Designing a minibinder against FlbD

A glutamate on a helix of FlbD, a protein from Pseudomonadota, places a negative charge beside a hydrophobic patch and the open edge of a β-strand. This is the site addressed by an 86-residue minibinder. Every structure and every effect on binding described here comes from computation, and none from experiment.

Target sequence: MPKLCKFTSPGDGKPVYVNPAQVSVVYTHKGEQPDTIIAFRKDFLLGVRESLEETVAILERAAAAPAE

Starting binder sequence: SREKRRELVEFMRERGAKLGLEVEEEEPPGPLGLAVRVRDKKKRKFPFDQRIYIKNLSKKSVERIKEILLGIIDDIKEEIEEAENQ

In the starting model, the binder's third strand pairs with the target's edge strand: binder R51, Y53 and the following loop residue K55 form backbone hydrogen bonds with target T28, V26 and S24, respectively. Binder Y53 also hydrogen bonds to the glutamate, target E60. From the binder's second helix, I68 rests against target V25, A39 and R41, and I72 against target Y27.

Mutations are always in the binder. Each mutant is compared with the parent sequence, the best design up to that point, and its mutations are kept only if it shows a predicted gain.

1. G30Y gives a large predicted gain. The loop glycine only grazes target E60, whereas the tyrosine lies across V56, A57 and E60 of the target helix. Binder Y53 and K55 also settle against E60, although binder P29 leaves target V56. The ring probably helps by covering surface that glycine cannot reach. This mutant becomes the parent sequence.

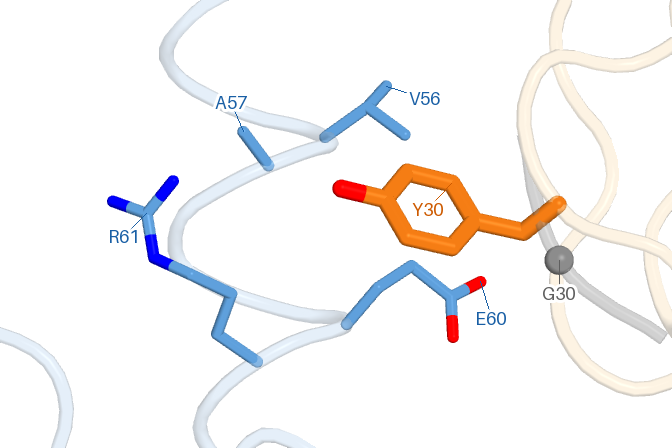
G30Y, with the old residue in gray, the new side chain in orange, and target V56, A57, E60 and R61 in blue. Dashes in these pictures mark polar contacts in a single prediction; the discussion ignores those that don't recur across predictions.

2. E3R+E25V+K55R leaves predicted binding about the same. Binder positions 3 and 25 have no lasting contact with the target before or after. R55 keeps the backbone pairing with target S24 and adds a hydrogen bond to the backbone of target V23 and a salt bridge to target E60, while binder Y53 stops packing against E60. Extra polar contacts need not improve a design.

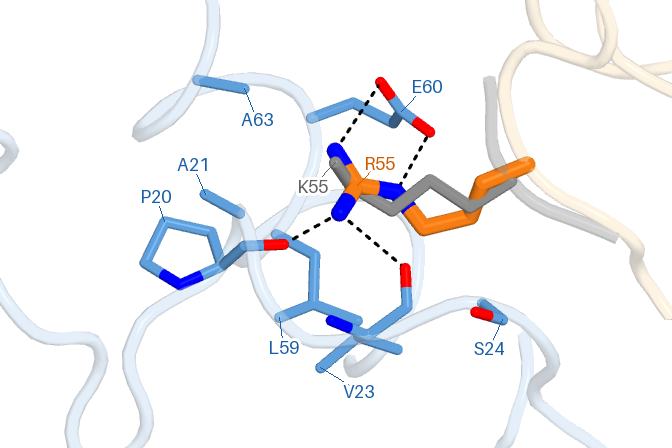
K55R among target P20, V23, S24, L59 and E60.

3. Y30L+E67Y+I72Y brings a large predicted loss. In the parent sequence, Y30 covers the target helix, E67 touches target K42 and I72 touches target Y27. The mutant cannot be placed reliably on the target, so there are no new contacts to interpret, and no single mutation can be blamed.

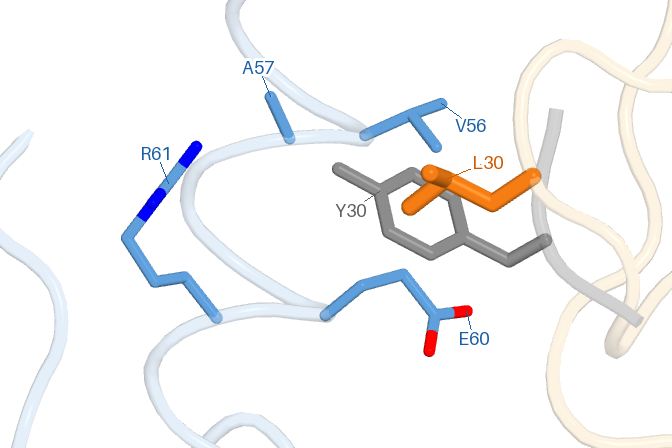
Y30L with target V56, A57, E60 and R61.

4. D75E is predicted to be neutral. The aspartate, on the binder's second helix, makes no persistent contact, while glutamate, longer by a methylene group, reaches target Y27 and hydrogen bonds to it. Such a bond may do little more than replace one with water.

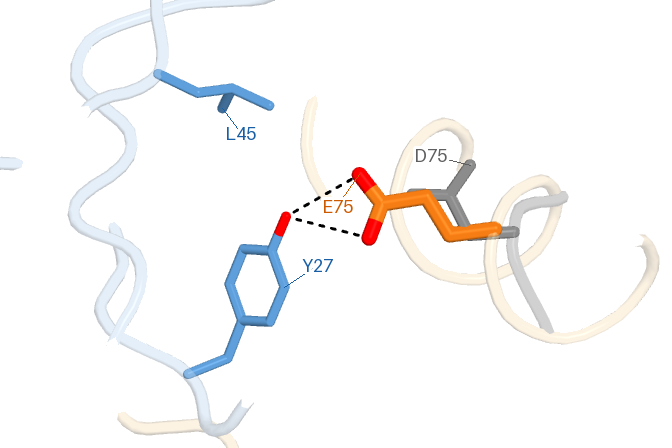
D75E beside target Y27 and L45.

5. With P31G+K55R+A83R, the prediction hardly moves. Binder positions 31 and 83 form no stable contact in either version. R55 again bonds to the backbone of target V23 and pairs with target E60. Binder P29 and I54 pick up target V56 and V25, respectively, while binder K60 loses its bond to the V23 backbone.

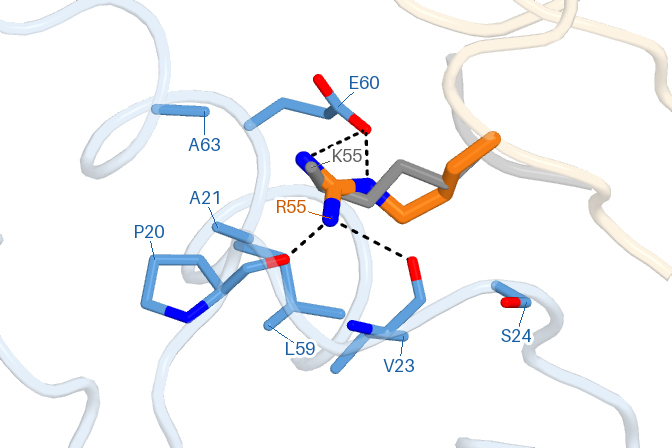
K55R near target P20, V23, S24, L59 and E60.

6. P31G alone produces a predicted loss. Neither residue holds a contact with the target, so the effect appears indirect: binder K55 comes away from target E60 and binder K60 from target V23, despite new packing by binder P29 and Y53. Glycine may loosen the loop, but the previous mutant tolerates it, so its cost seems to depend on the rest of the sequence.

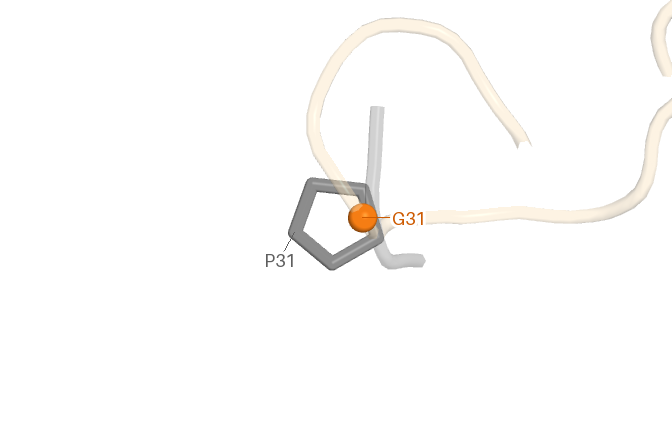
P31G, with no target residue near enough to be drawn.

7. Y53R causes a large predicted loss. Arginine preserves the backbone pairing with target V26 and lies against target L52 and V56, but the tyrosine's packing and hydrogen bond with target E60 disappear. No salt bridge replaces them, despite the opposite charges. The position seems to need the shape and hydroxyl of tyrosine more than a positive charge.

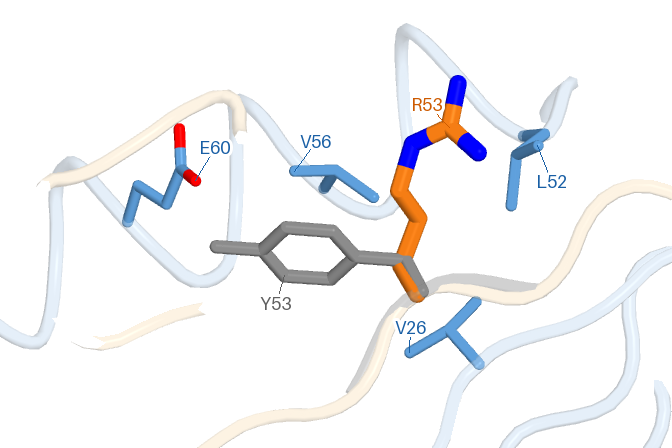
Y53R with target V26, L52, V56 and E60.

8. For Y30W+I52F+I65L, the result is a predicted loss. W30 still covers target V56 and E60, exchanging A57 for L59. F52 touches target V25 as well as Y27, and L65 meets target S24 where isoleucine met V25. Meanwhile binder Y53 loses its hold on target E60. The larger rings may disturb their neighbours, though the mutations are not tested separately.

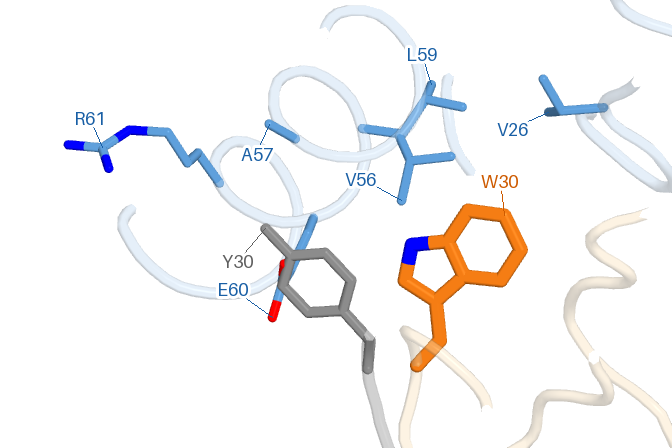
Y30W against target V56, A57, L59 and E60.

9. D49T+R51W+E79Q also leads to a predicted loss. W51 retains the strand pairing with target T28 and the contact with target L52, but gives up arginine's additional hydrogen bond to T28 and its salt bridge to target E53. Binder position 49 stays marginal, and Q79 gains a hydrogen bond to target H29. Losing the arginine is a plausible cause, but is not isolated.

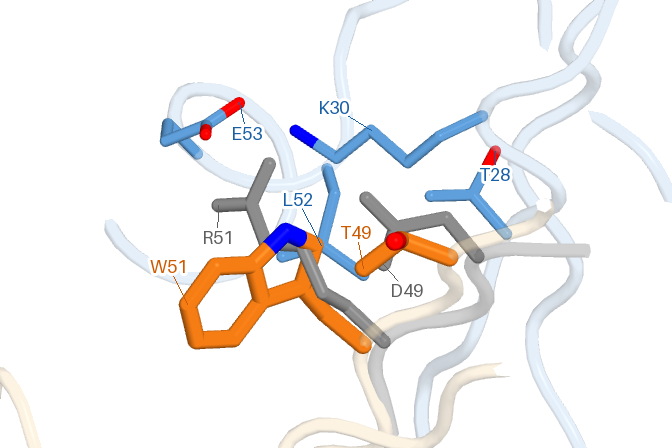
R51W and D49T near target T28, K30, L52 and E53.

10. R51I+Y53V+I68Q shows a large predicted loss, and no dependable model of the complex emerges. The mutations remove the side chains that bond to target E53 and E60, and put a polar amide where I68 meets target V25 and A39. Any of these could contribute.

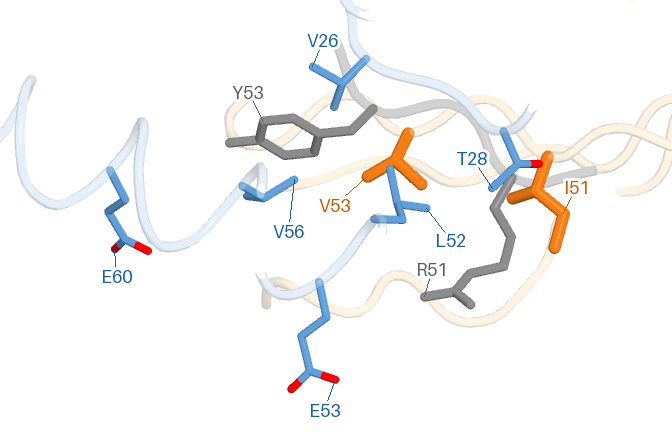
Y53V and R51I with target V26, T28, L52, E53, V56 and E60.

11. K55I results in a large predicted loss. Lysine stretches along target V23, L59 and E60 and hydrogen bonds to the backbone of target P20; isoleucine merely brushes target S24 and V25. The whole binder shifts, with its R51 unpairing from target T28 and its I54 pairing with target V26. A long side chain with a hydrogen-bond donor at its tip apparently helps hold the strands in register.

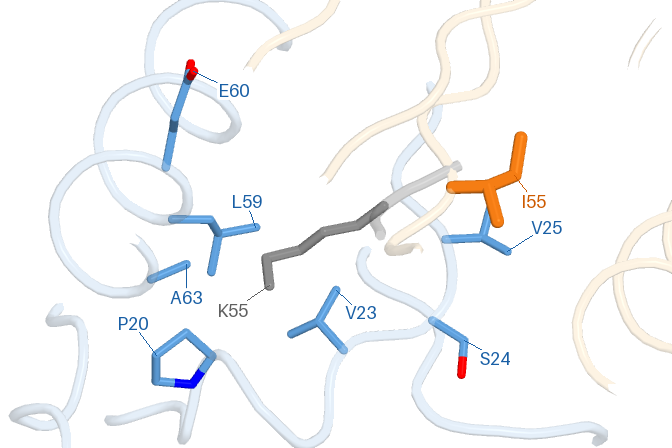
K55I among target P20, V23, S24, V25, L59 and E60.

12. K55R+K60T+D75E yields a predicted gain. R55 bonds to the backbone of target P20 and V23 and forms a salt bridge with target E60. T60 hydrogen bonds to target S24, replacing lysine's bond to the V23 backbone, and E75 reaches target Y27. K55R and D75E have appeared in neutral mutants, so the benefit may come from K60T or from the combination. All three enter the parent sequence.

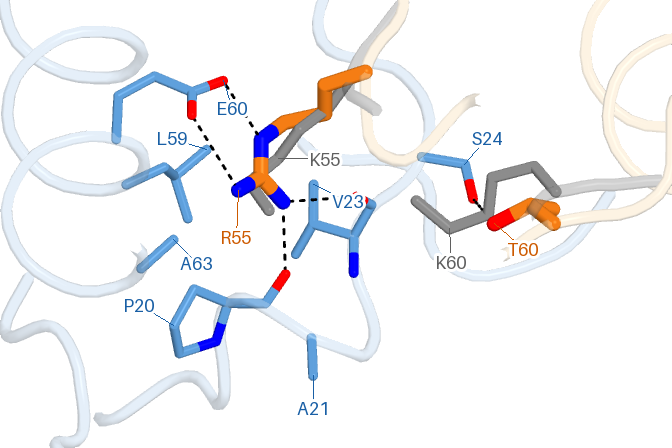
K55R and K60T beside target P20, V23, S24, L59 and E60.

13. R55K+R64H+I72V registers a predicted loss. Returning to lysine removes the salt bridge with target E60 and the bond to the backbone of target V23. The smaller V72 still touches target Y27. H64 bonds to target S24 and the backbone of target F40, where R64 now has no regular contact, but these additions evidently fail to offset the combined cost.

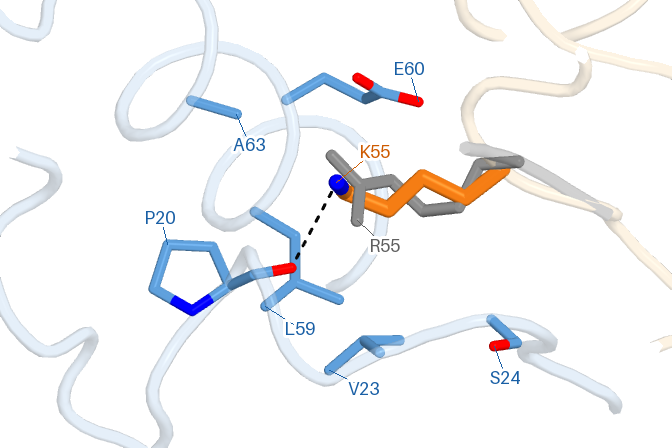
R55K with target P20, V23, S24, L59 and E60.

14. P31G+L32P+K42E delivers a predicted gain. P32 rests against target E60, which leucine did not, and G31 skims the same residue; binder position 42 has no lasting contact either way. Nearby, binder P29 gains target E53, Y30 gains target R61, and Y53 packs against target E60 again. Since P31G alone was unfavourable, the glycine and proline may reshape the loop together, though a contribution from K42E cannot be excluded. This mutant is the new parent sequence.

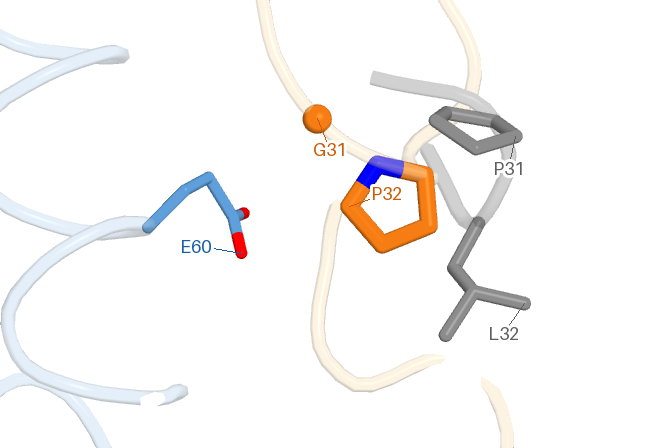
L32P and P31G next to target E60.

15. Y30D+R64Y+I68G incurs a large predicted loss. D30 scarcely reaches the helix that tyrosine covered, and brings a negative charge near target E60. G68 gives up the packing against target V25, A39 and R41, while Y64 adds a bond to the backbone of target F40. Stripping side chains from separate packing sites is the likely cause, in unknown proportions.

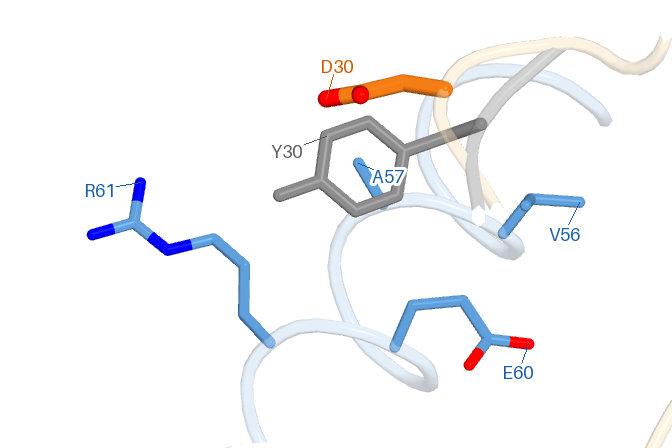
Y30D facing target V56, A57, E60 and R61.

16. Q50R makes no appreciable difference to the prediction. Glutamine hydrogen bonds to the backbone of target T28, whereas arginine lies along target H29 and K30. The exchange appears roughly even, and the parent sequence keeps Q50.

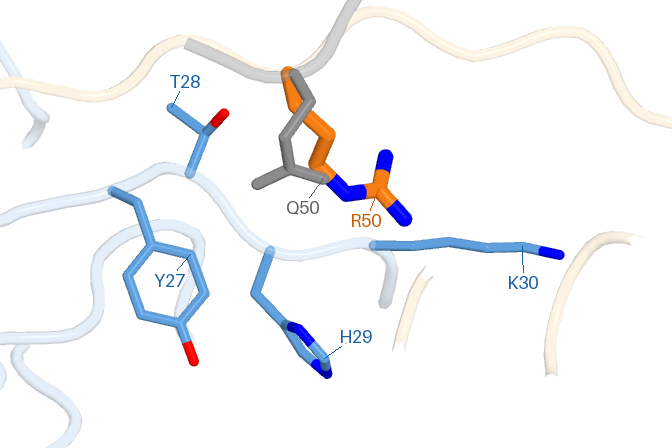
Q50R alongside target Y27, T28, H29 and K30.

17. From Y53R+R55K+E79S comes a large predicted loss. R53 again keeps the strand pairing but loses target E60. K55 forms a salt bridge with E60 yet lacks arginine's bonds to the backbone of target P20 and V23, and S79 touches target K30 without glutamate's salt bridge. Y53R could account for much of this, given its effect alone in mutant 7.

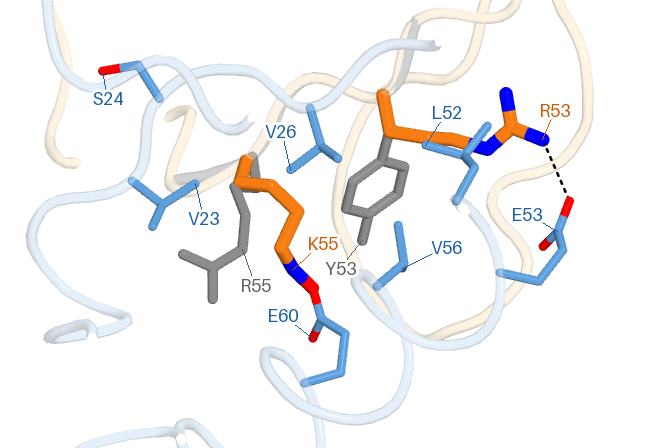
R55K and Y53R with target V23, S24, V26, V56 and E60.

18. Y30H leaves predicted binding essentially unchanged. Histidine keeps the contacts with target A57 and E60 and drops the one with R61. A smaller aromatic ring seems sufficient here, but with no predicted gain, tyrosine stays.

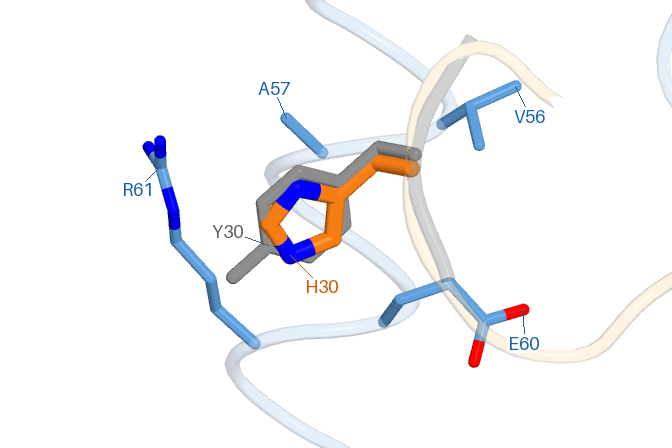
Y30H against target V56, A57, E60 and R61.

The best design overall is mutant 14, which carries G30Y+P31G+L32P+K42E+K55R+K60T+D75E. It shows a large predicted gain over the starting binder, and its interface is modelled with confidence.

Final binder sequence: SREKRRELVEFMRERGAKLGLEVEEEEPPYGPGLAVRVRDKEKRKFPFDQRIYIRNLSKTSVERIKEILLGIIDEIKEEIEEAENQ

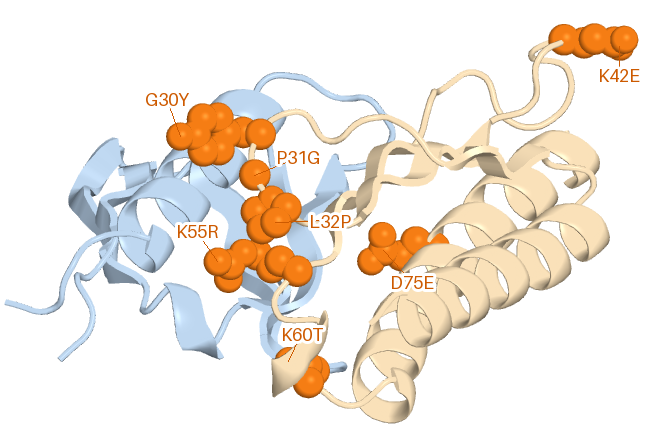
The whole final complex, with the target in pale blue, the binder in pale orange and the side chains that differ from the start as orange spheres.

The predictions favour a binder that pairs a strand with target S24, V26 and T28 and surrounds target E60 with side chains. At binder position 53 they favour tyrosine, which both packs against E60 and hydrogen bonds to it. Position 55 suits a long, basic residue that reaches the target backbone around P20, with arginine in the best design. Position 30 suits a flat ring on the target helix, either tyrosine or histidine, and the adjoining loop does best with G31 and P32, introduced together with E42.

Around this core, the favoured design keeps R51 by target T28 and L52, and hydrophobic I52, I68 and I72 over the face formed by target V25, Y27 and A39. At the rim, binder E75 and E79 meet target Y27 and K30. Support for these choices is weaker, since most were varied only in combination and D75E alone is neutral.

The predictions argue most directly against arginine at binder position 53, isoleucine at 55, glycine at 30, and glycine at 31 as a lone change. Mutants with leucine, tryptophan or aspartate at 30, or glutamine or glycine at 68, also show predicted losses, though always alongside other mutations. Added hydrogen bonds at the rim are not expected to make up for lost packing and bonding in the core.